Interviewer: Which surface of the target does the binder cover?

Designer: The target is a response regulator from Adhaeribacter, possibly just one domain of it. The site joins a helical face, bearing aromatic, aliphatic and charged side chains, to neighbouring strand and loop residues. The binder is a 73-residue minibinder with two helices.

Interviewer: The target's sequence is: MPMIPQVFIIDDDEMSCYLTRFMLKLQQAASDIVTYFDAEEALKAIETGLEQGNLPNLILLDLNMPHLDGWEFLDALAPLEEKLTNKLKIFILTSSVDPYDEERSRAYSLVSGFLPKPLSAETANLFKQQFGVNNNE

The binder starts as: MSEEEQKEEFLEELVRLFPMLERKIAELEREIKALSKSGDPSDEAILKFLKERLALNFKIAPEMEKEYKKLAQ

Computed backbone of the complex, before any changes:
């Protein structure tokens, strides 16, 4: 089963990042996993990567972060939406217990799903199946 | 990088993650107990989300243990 070339994890919680990275590694789901504890740094990386043609295939985004939260991150991507469509997918992966958050997420075209933490092995394997790319072809 | 070095790094991550997962489970159990005790119907959605989170943590723990035993053998 081919691997996802690059995944960004955007989450300020060290435990969440370790567990998410672990589950992706357990399923051999991703070739390159980049963790951003600061959503603003992730945003800069996406802007640079868009210009260089080097974007992550999948972003796992937490909502509750200091400085720039997950919603502000998504709002910042809105001007780039047309350039990013069909090049990357975002799944919200969050501990939020606010029932409104899932409904709110549906307003963002770049968001493909809303998932509870922690990332399961089953979900990591589904990401591999959906976004994996065979680089030998 | 050697396959043996990757395996060793993965085992070290597992050892680090077990106590973190146990702490998270304990925190969720405490939170669920506190909200259930209040009996406030407005908390039903929050309780559902917390119970879902707890179930996911319980599902992951045996997956981690199984992988540890496989790699350690």
């Amino acid at each position: 089963m081919p691997m996802i070339p690059q995944v960004f994890i955007i989450d300020d919680d060290e435990m969440s990042c370790y567990l998410t990275r672990f589950m992706l590694k357990l399923q051999q789901a991703a070739s390159d996993i980049v963790t951003y504890f600061d959503a603003e740094e992730a945003l800069k990386a996406i802007e640079t990567g868009l210009e260089q043609g080097n974007l992550p295939n999948l972003i796992l985004l937490d909502l509750n972060m200091p400085h720039l939260d997950g919603w502000e991150f998504l709002d910042a991507l809105a001007p780039l939406e047309e350039k990013l469509t069909n090049k990357l997918k975002i799944f919200i992966l969050t501990s939020s217990v606010d029932p409104y958050d899932e409904e709110r997420s549906r307003a963002y075209s770049l968001v493909s799903g809303f998932l509870p933490k922690p990332l399961s092995a089953e979900t990591a394997n589904l990401f591999k199946q959906q976004f994996g790319v065979n680089n030998n072809e | 990088m050697s396959e043996e070095e990757q395996k060793e790094e993965f085992l070290e991550e597992l050892v680090r993650l077990f106590p973190m997962l146990e702490r998270k489970i304990a925190e969720l159990e405490r939170e669920i107990k506190a909200l259930s005790k209040s009996g406030d119907p407005s908390d039903e959605a929050i309780l559902k989300f917390l119970k879902e989170r707890l179930a996911l943590n319980f599902k992951i723990a045996p997956e981690m243990e199984k992988e540890y035993k496989k790699l350690a053998q």

How should I read the outcomes?

Designer: Every structure and verdict here reflects how a computational model sees the interface, and none is a laboratory measurement. Each variant is compared with the working design, meaning the best so far.

Interviewer: What happens with binder Leu14 to Gln, in helix 1?

Designer: It comes out behind in the prediction. Neither the starting binder nor this variant is placed reliably on the target, so contacts cannot explain why the polar side chain fares worse.

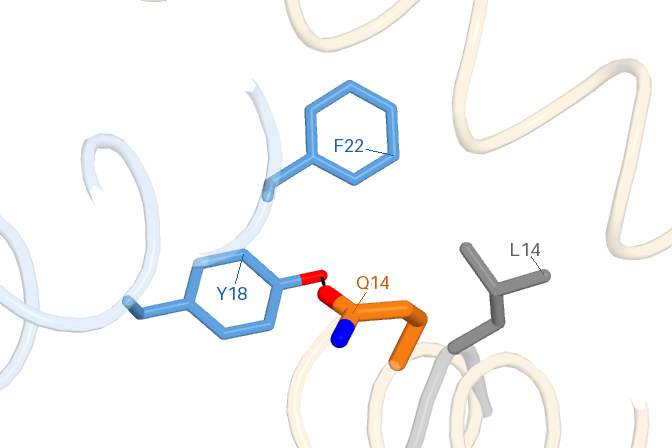
Leu14 to Gln near target Tyr18 and Phe22, with the old binder laid onto the new pose, the old side chain gray, the new one orange and target residues blue. These views use one predicted model apiece and draw its polar contacts as dashes; the text follows the consensus of the predictions, so the two can differ.

Interviewer: And Glu13 to Asp in helix 1, with Ala45 to Ser, Leu56 to His and Glu67 to Arg in helix 2?

Designer: Together they are predicted to impair binding. The set shortens an acid, adds polarity and reverses a charge, but the placement stays uncertain and no single replacement can be blamed.

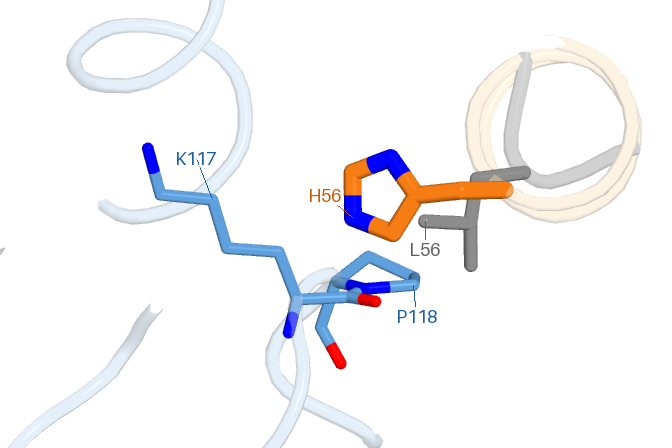
Leu56 to His near target Lys117 and Pro118, with the old binder laid onto the new pose.

Interviewer: What about Lys24 to Leu, in helix 1?

Designer: The prediction puts it behind. A positive charge gives way to a hydrophobic side chain, with no dependable pose to suggest why that matters.

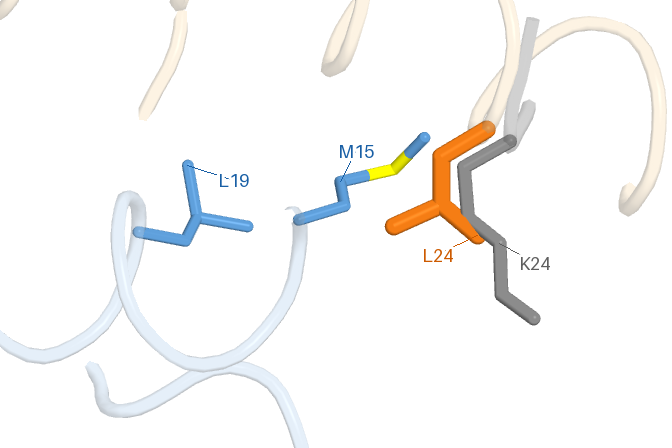
Lys24 to Leu, with target Met15 and Leu19.

Interviewer: Suppose helix 2 takes Leu50 to Phe, Arg53 to Leu, Lys59 to Tyr and Glu63 to Pro.

Designer: That variant comes out behind too. Proline may disrupt the helix, but this is only an inference, since the replacements come together and the docking is unresolved.

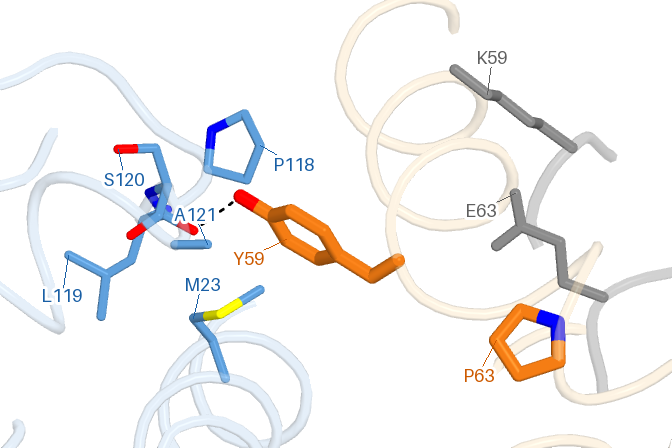
Lys59 to Tyr and Glu63 to Pro near target Met23 and Pro118 through Ala121, with the old binder laid onto the new pose.

Interviewer: How about Arg16 to Leu, Leu21 to Tyr, Ile46 to Leu and Glu52 to Trp, across both helices?

Designer: These are predicted to impair binding. Trading charges for hydrophobic bulk in this combination still leaves the binder without a clear seat.

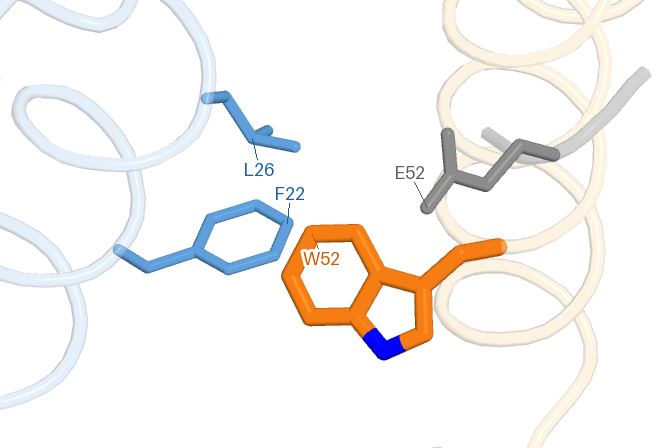
Glu52 to Trp near target Phe22 and Leu26, with the old binder laid onto the new pose.

Interviewer: And Glu52 to Phe alone?

Designer: It falls behind in the prediction, so the starting sequence remains the working design. No trustworthy contacts account for the result.

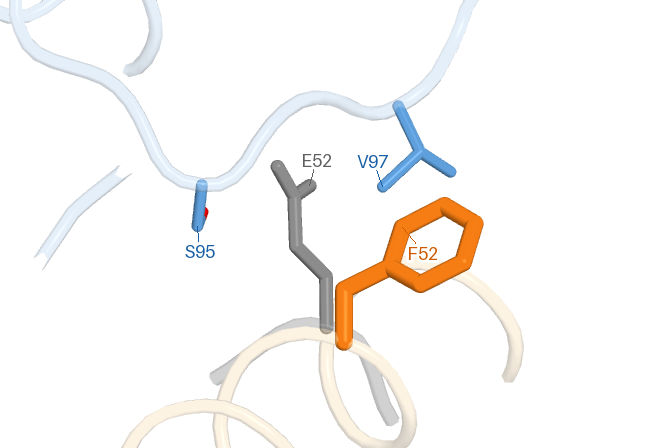
Glu52 to Phe near target Ser95 and Val97, with the old binder laid onto the new pose.

Interviewer: What does Leu17 to Tyr do, in helix 1?

Designer: It is predicted to improve binding and joins the working design. The binder now takes a definite position, with Tyr17 against target Glu14, Met15 and Tyr18. A broad ring with a polar tip plausibly suits this mix of sulfur, aromatic and acidic groups better than leucine does.

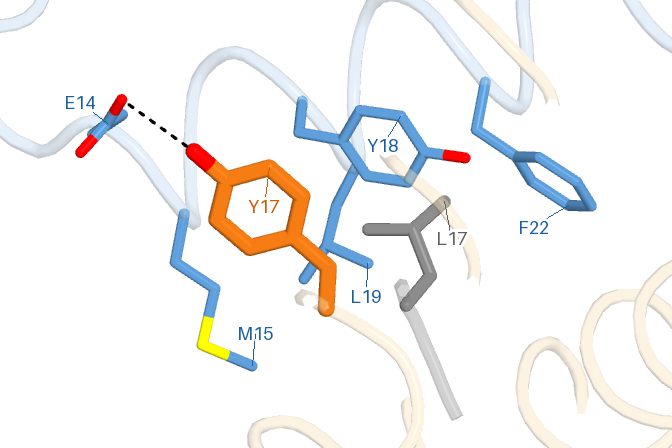
Leu17 to Tyr, with target Glu14, Met15, Tyr18, Leu19 and Phe22.

Interviewer: From there, what about Ile46 to Phe, in helix 2?

Designer: That comes out behind. Ile46 rests on Val97 in a target loop, and with phenylalanine the pose becomes uncertain. The ring may fit poorly against that small, branched partner.

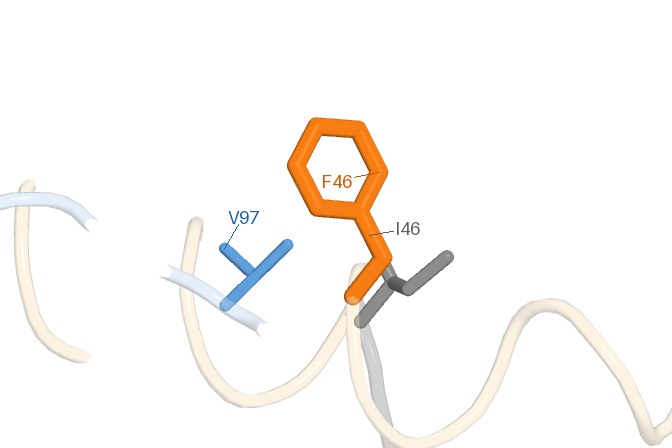
Ile46 to Phe near target Val97, with the variant laid onto the earlier design's pose.

Interviewer: And Ile46 to Leu?

Designer: Leucine is also predicted to impair binding, and the placement again loses its certainty. It matches isoleucine in size, so the two variants suggest that shape, perhaps branching near the backbone, matters against target Val97.

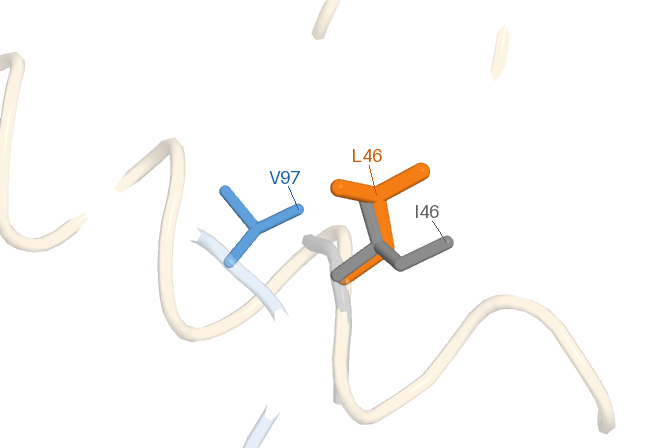
Ile46 to Leu, with target Val97.

Interviewer: What of Lys59 to His, further along helix 2?

Designer: It lands behind in the prediction. Lys59 only grazes target Glu122, yet the histidine variant has no settled position. Lost charge attraction could contribute, though so faint a contact explains little.

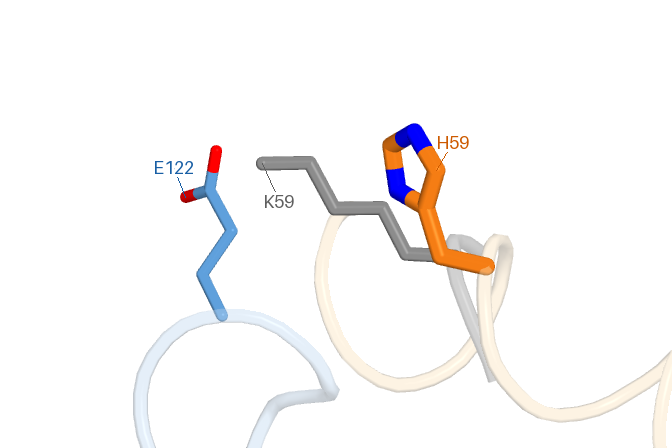
Lys59 to His, with target Glu122.

Interviewer: How does Glu13 to His fare, in helix 1?

Designer: It comes out far behind. Glu13 lies against target Tyr18 and forms a salt bridge with target Arg21, whereas the variant cannot be docked with confidence. Histidine lacks the negative charge, which suggests that pairing with the arginine helps locate the helix.

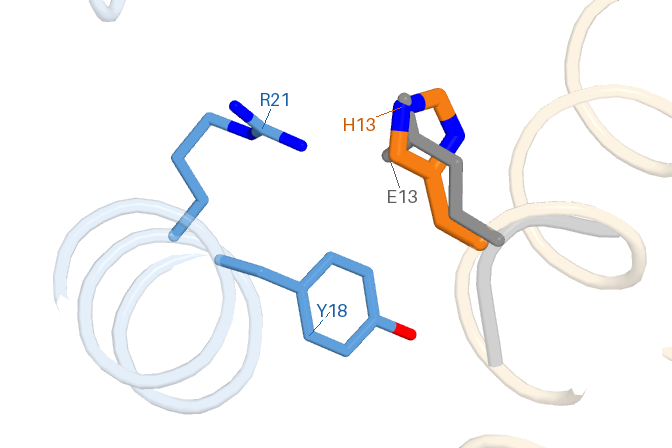
Glu13 to His near target Tyr18 and Arg21, with the variant laid onto the earlier design's pose.

Interviewer: And Phe10 to Asp, a turn earlier?

Designer: This is predicted to improve binding greatly, and it is carried forward. Phe10 touches target Phe22, while Asp10 has no lasting target contact, and binder Phe49 also loses its contact with target Pro99. Those losses do not explain the gain. Removing the ring might let the helices settle better, or the acid might suit nearby target Arg21 and Lys25, but both ideas are conjecture.

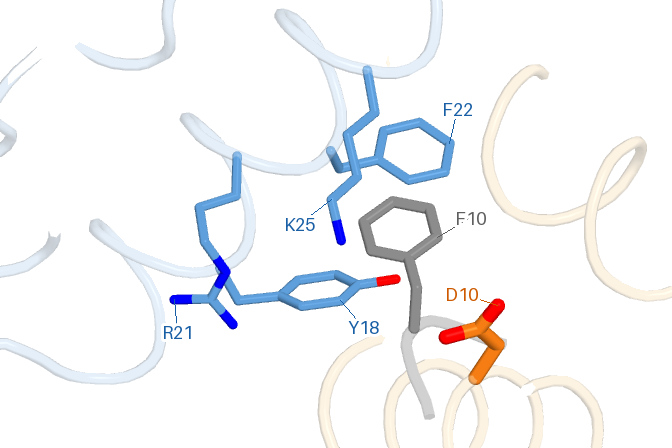
Phe10 to Asp, with target Tyr18, Arg21, Phe22 and Lys25.

Interviewer: What follows from Phe49 to Asn, in helix 2?

Designer: The prediction is about level, so Phe49 stays. Either side chain meets target Val97, and in the variant binder Arg53 gains contact with target Pro116. The ring appears dispensable in this setting.

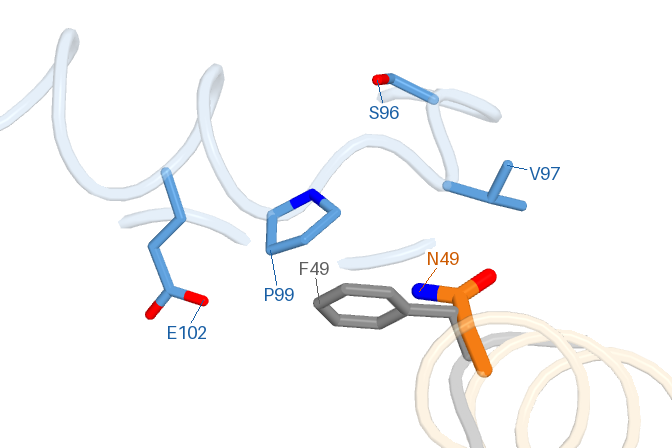
Phe49 to Asn, with target Ser96, Val97, Pro99 and Glu102.

Interviewer: Consider Lys24 to Ile in helix 1, with Glu52 to Trp, Arg53 to Trp and Met64 to Trp in helix 2.

Designer: That variant falls far behind, with no reliable pose. In the working design, Lys24 skims target Met15, Glu52 meets target Pro116, and Arg53 leans on target Ser95 and hydrogen bonds to its backbone. Met64 nestles among target Tyr18, Leu19 and Phe22. Bulky tryptophans may crowd places that flexible chains fit, although their separate effects are unknown.

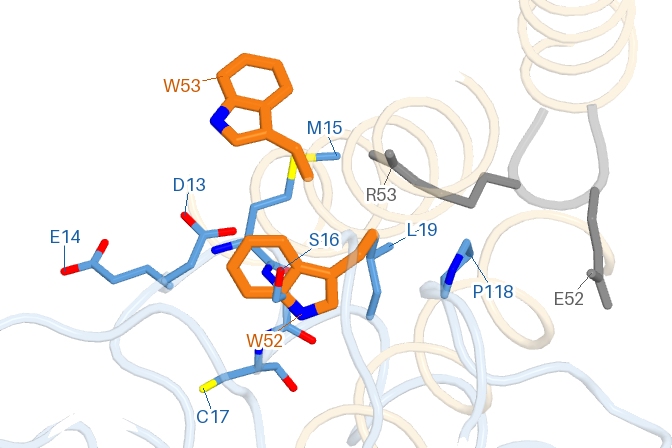
Arg53 to Trp and Glu52 to Trp near target Asp13 through Cys17, Leu19 and Pro118, with the variant laid onto the earlier design's pose.

Interviewer: What about Leu14 to Trp and Leu21 to Ser in helix 1, plus Glu63 to Leu and Glu67 to Asp in helix 2?

Designer: The set is predicted to impair binding severely. Beforehand, Leu14 brushes target Tyr18 and Phe22, Leu21 covers target Met15, Glu63 meets target Phe22 and Leu26, and Glu67 also reaches that Phe22. Afterwards the arrangement is uncertain. Crowding at position 14 or shorter reach at 21 and 67 could be responsible.

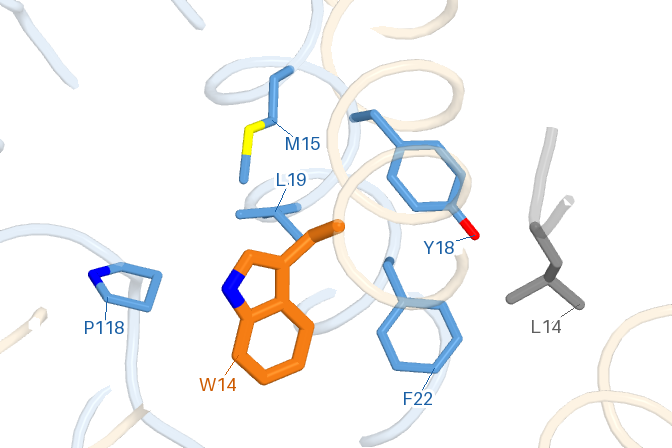
Leu14 to Trp near target Met15, Tyr18, Leu19, Phe22 and Pro118, with the variant laid onto the earlier design's pose.

Interviewer: And binder Glu22 to Leu, in helix 1?

Designer: Predicted binding is essentially unchanged, and the replacement is not kept. Neither side chain holds a contact with the target, which fits the neutral result.

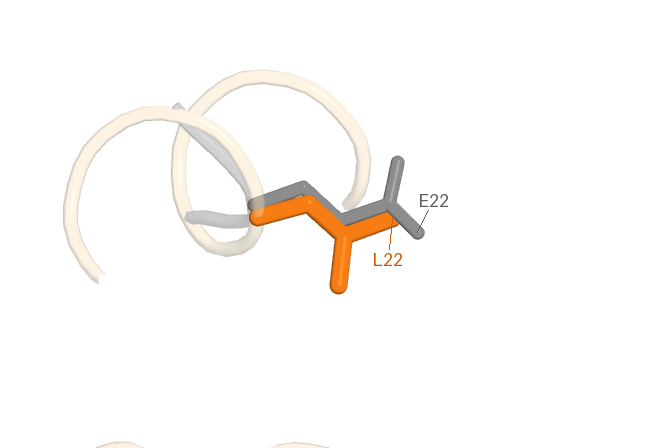
Glu22 to Leu, with no target residue close enough to draw.

Interviewer: How about Leu14 to Lys, Leu21 to His, Leu56 to Phe and Asn57 to Ser?

Designer: They come out far behind, and the docking becomes doubtful. Leu14 and Leu21 face the target helix, while on binder helix 2, Leu56 sits against target Pro116, Pro118 and Ser120, and Asn57 against Pro118. Making the first two leucines polar and enlarging the third may disturb both patches, but no cause is isolated.

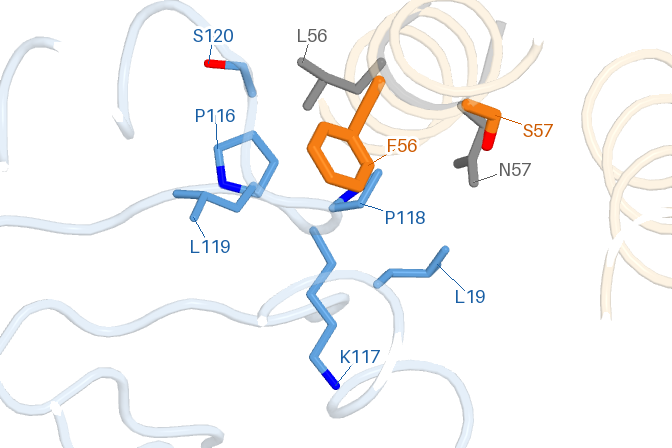
Leu56 to Phe and Asn57 to Ser near target Leu19 and Pro116 through Ser120, with the variant laid onto the earlier design's pose.

Interviewer: What happens with Glu29 to Gln and Lys37 to Ala in helix 1, plus Asn57 to Ser and Glu63 to Leu in helix 2?

Designer: This variant comes out ahead in the prediction, and all four enter the working design. Positions 29 and 37 have no stable target contact before or after, and Ser57 touches target Pro118 more lightly than asparagine does. Leu63 keeps glutamate's partners, target Phe22 and Leu26, and may suit their oily surface better. Binder Lys24 also takes over from Leu21 against target Met15.

The credit belongs to the group. Ser57 and Leu63 each appear in an earlier losing set, so a combination's failure need not rule out its members.

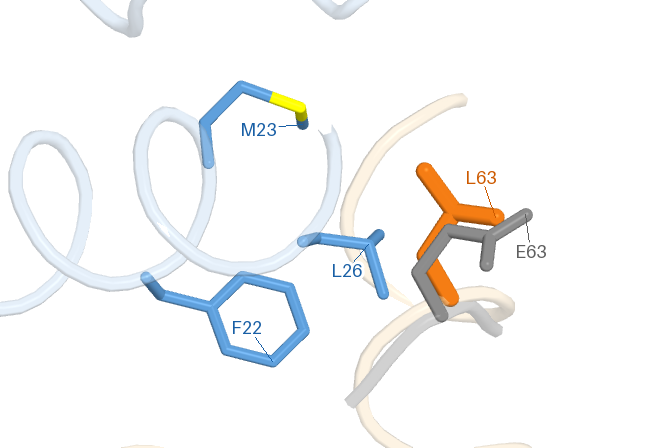
Glu63 to Leu, with target Phe22, Met23 and Leu26.

Interviewer: And Ser42 to Glu, early in helix 2?

Designer: It makes little difference to the prediction, so Ser42 remains. Neither residue engages the target consistently, leaving the added charge without an evident partner.

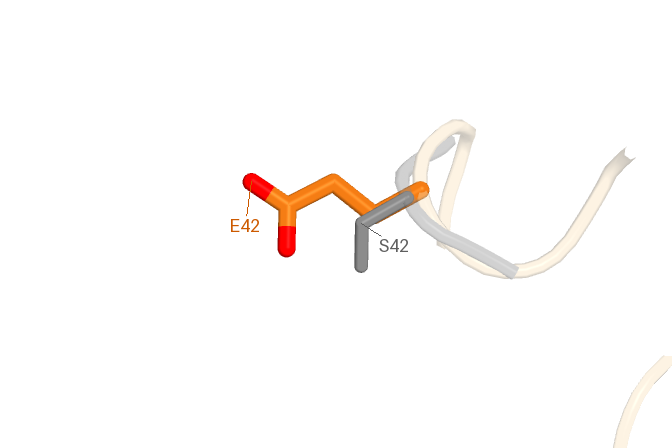
Ser42 to Glu, with no target residue close enough to draw.

Interviewer: Which design is best overall?

Designer: The one carrying Phe10 to Asp, Leu17 to Tyr, Glu29 to Gln, Lys37 to Ala, Asn57 to Ser and Glu63 to Leu. It comes out far ahead of the start, with a confidently predicted interface.

Its sequence is: MSEEEQKEEDLEELVRYFPMLERKIAELQREIKALSASGDPSDEAILKFLKERLALSFKIAPLMEKEYKKLAQ

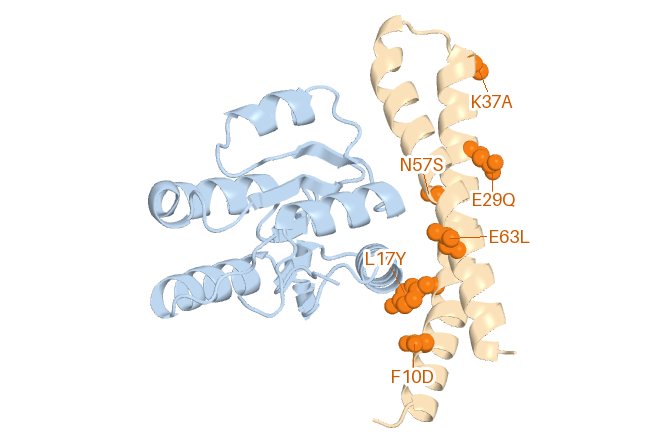
The whole final complex, with the target pale blue, the binder pale orange and side chains that differ from the start as orange spheres.

Interviewer: So what does this target want from a binder?

Designer: On binder helix 1, the predictions favor tyrosine at 17, against target Glu14, Met15 and Tyr18, and glutamate at 13, paired with target Arg21. In the final model, binder Arg16 adds a salt bridge to target Glu14, while binder Met20 and Lys24 cover target Met15. At position 10, aspartate is strongly preferred to phenylalanine, for reasons the contacts leave open.

On helix 2, they favor isoleucine at 46, which shares target Val97 with binder Leu50. Binder Phe49 lies along target Thr94 through Ser96 and joins binder Glu52 and Leu56 around target Pro116, while Arg53 now hydrogen bonds to the backbone of target Lys117. Further along, medium-sized hydrophobic side chains cover the target helix: Ile60 bridges target Met23 and Pro118, Leu63 meets target Phe22 and Leu26, and Met64 lies on target Tyr18, Leu19 and Phe22. Most of these positions are supported by modelled contacts rather than isolated replacements.

The predictions disfavor histidine at 13 or 59 and either leucine or phenylalanine at 46. They also argue against combinations that load 52, 53 and 64 with tryptophan, or that change Leu14 while making Leu21 polar. Overall, they favor matched charges and well-fitting hydrophobic side chains over added bulk.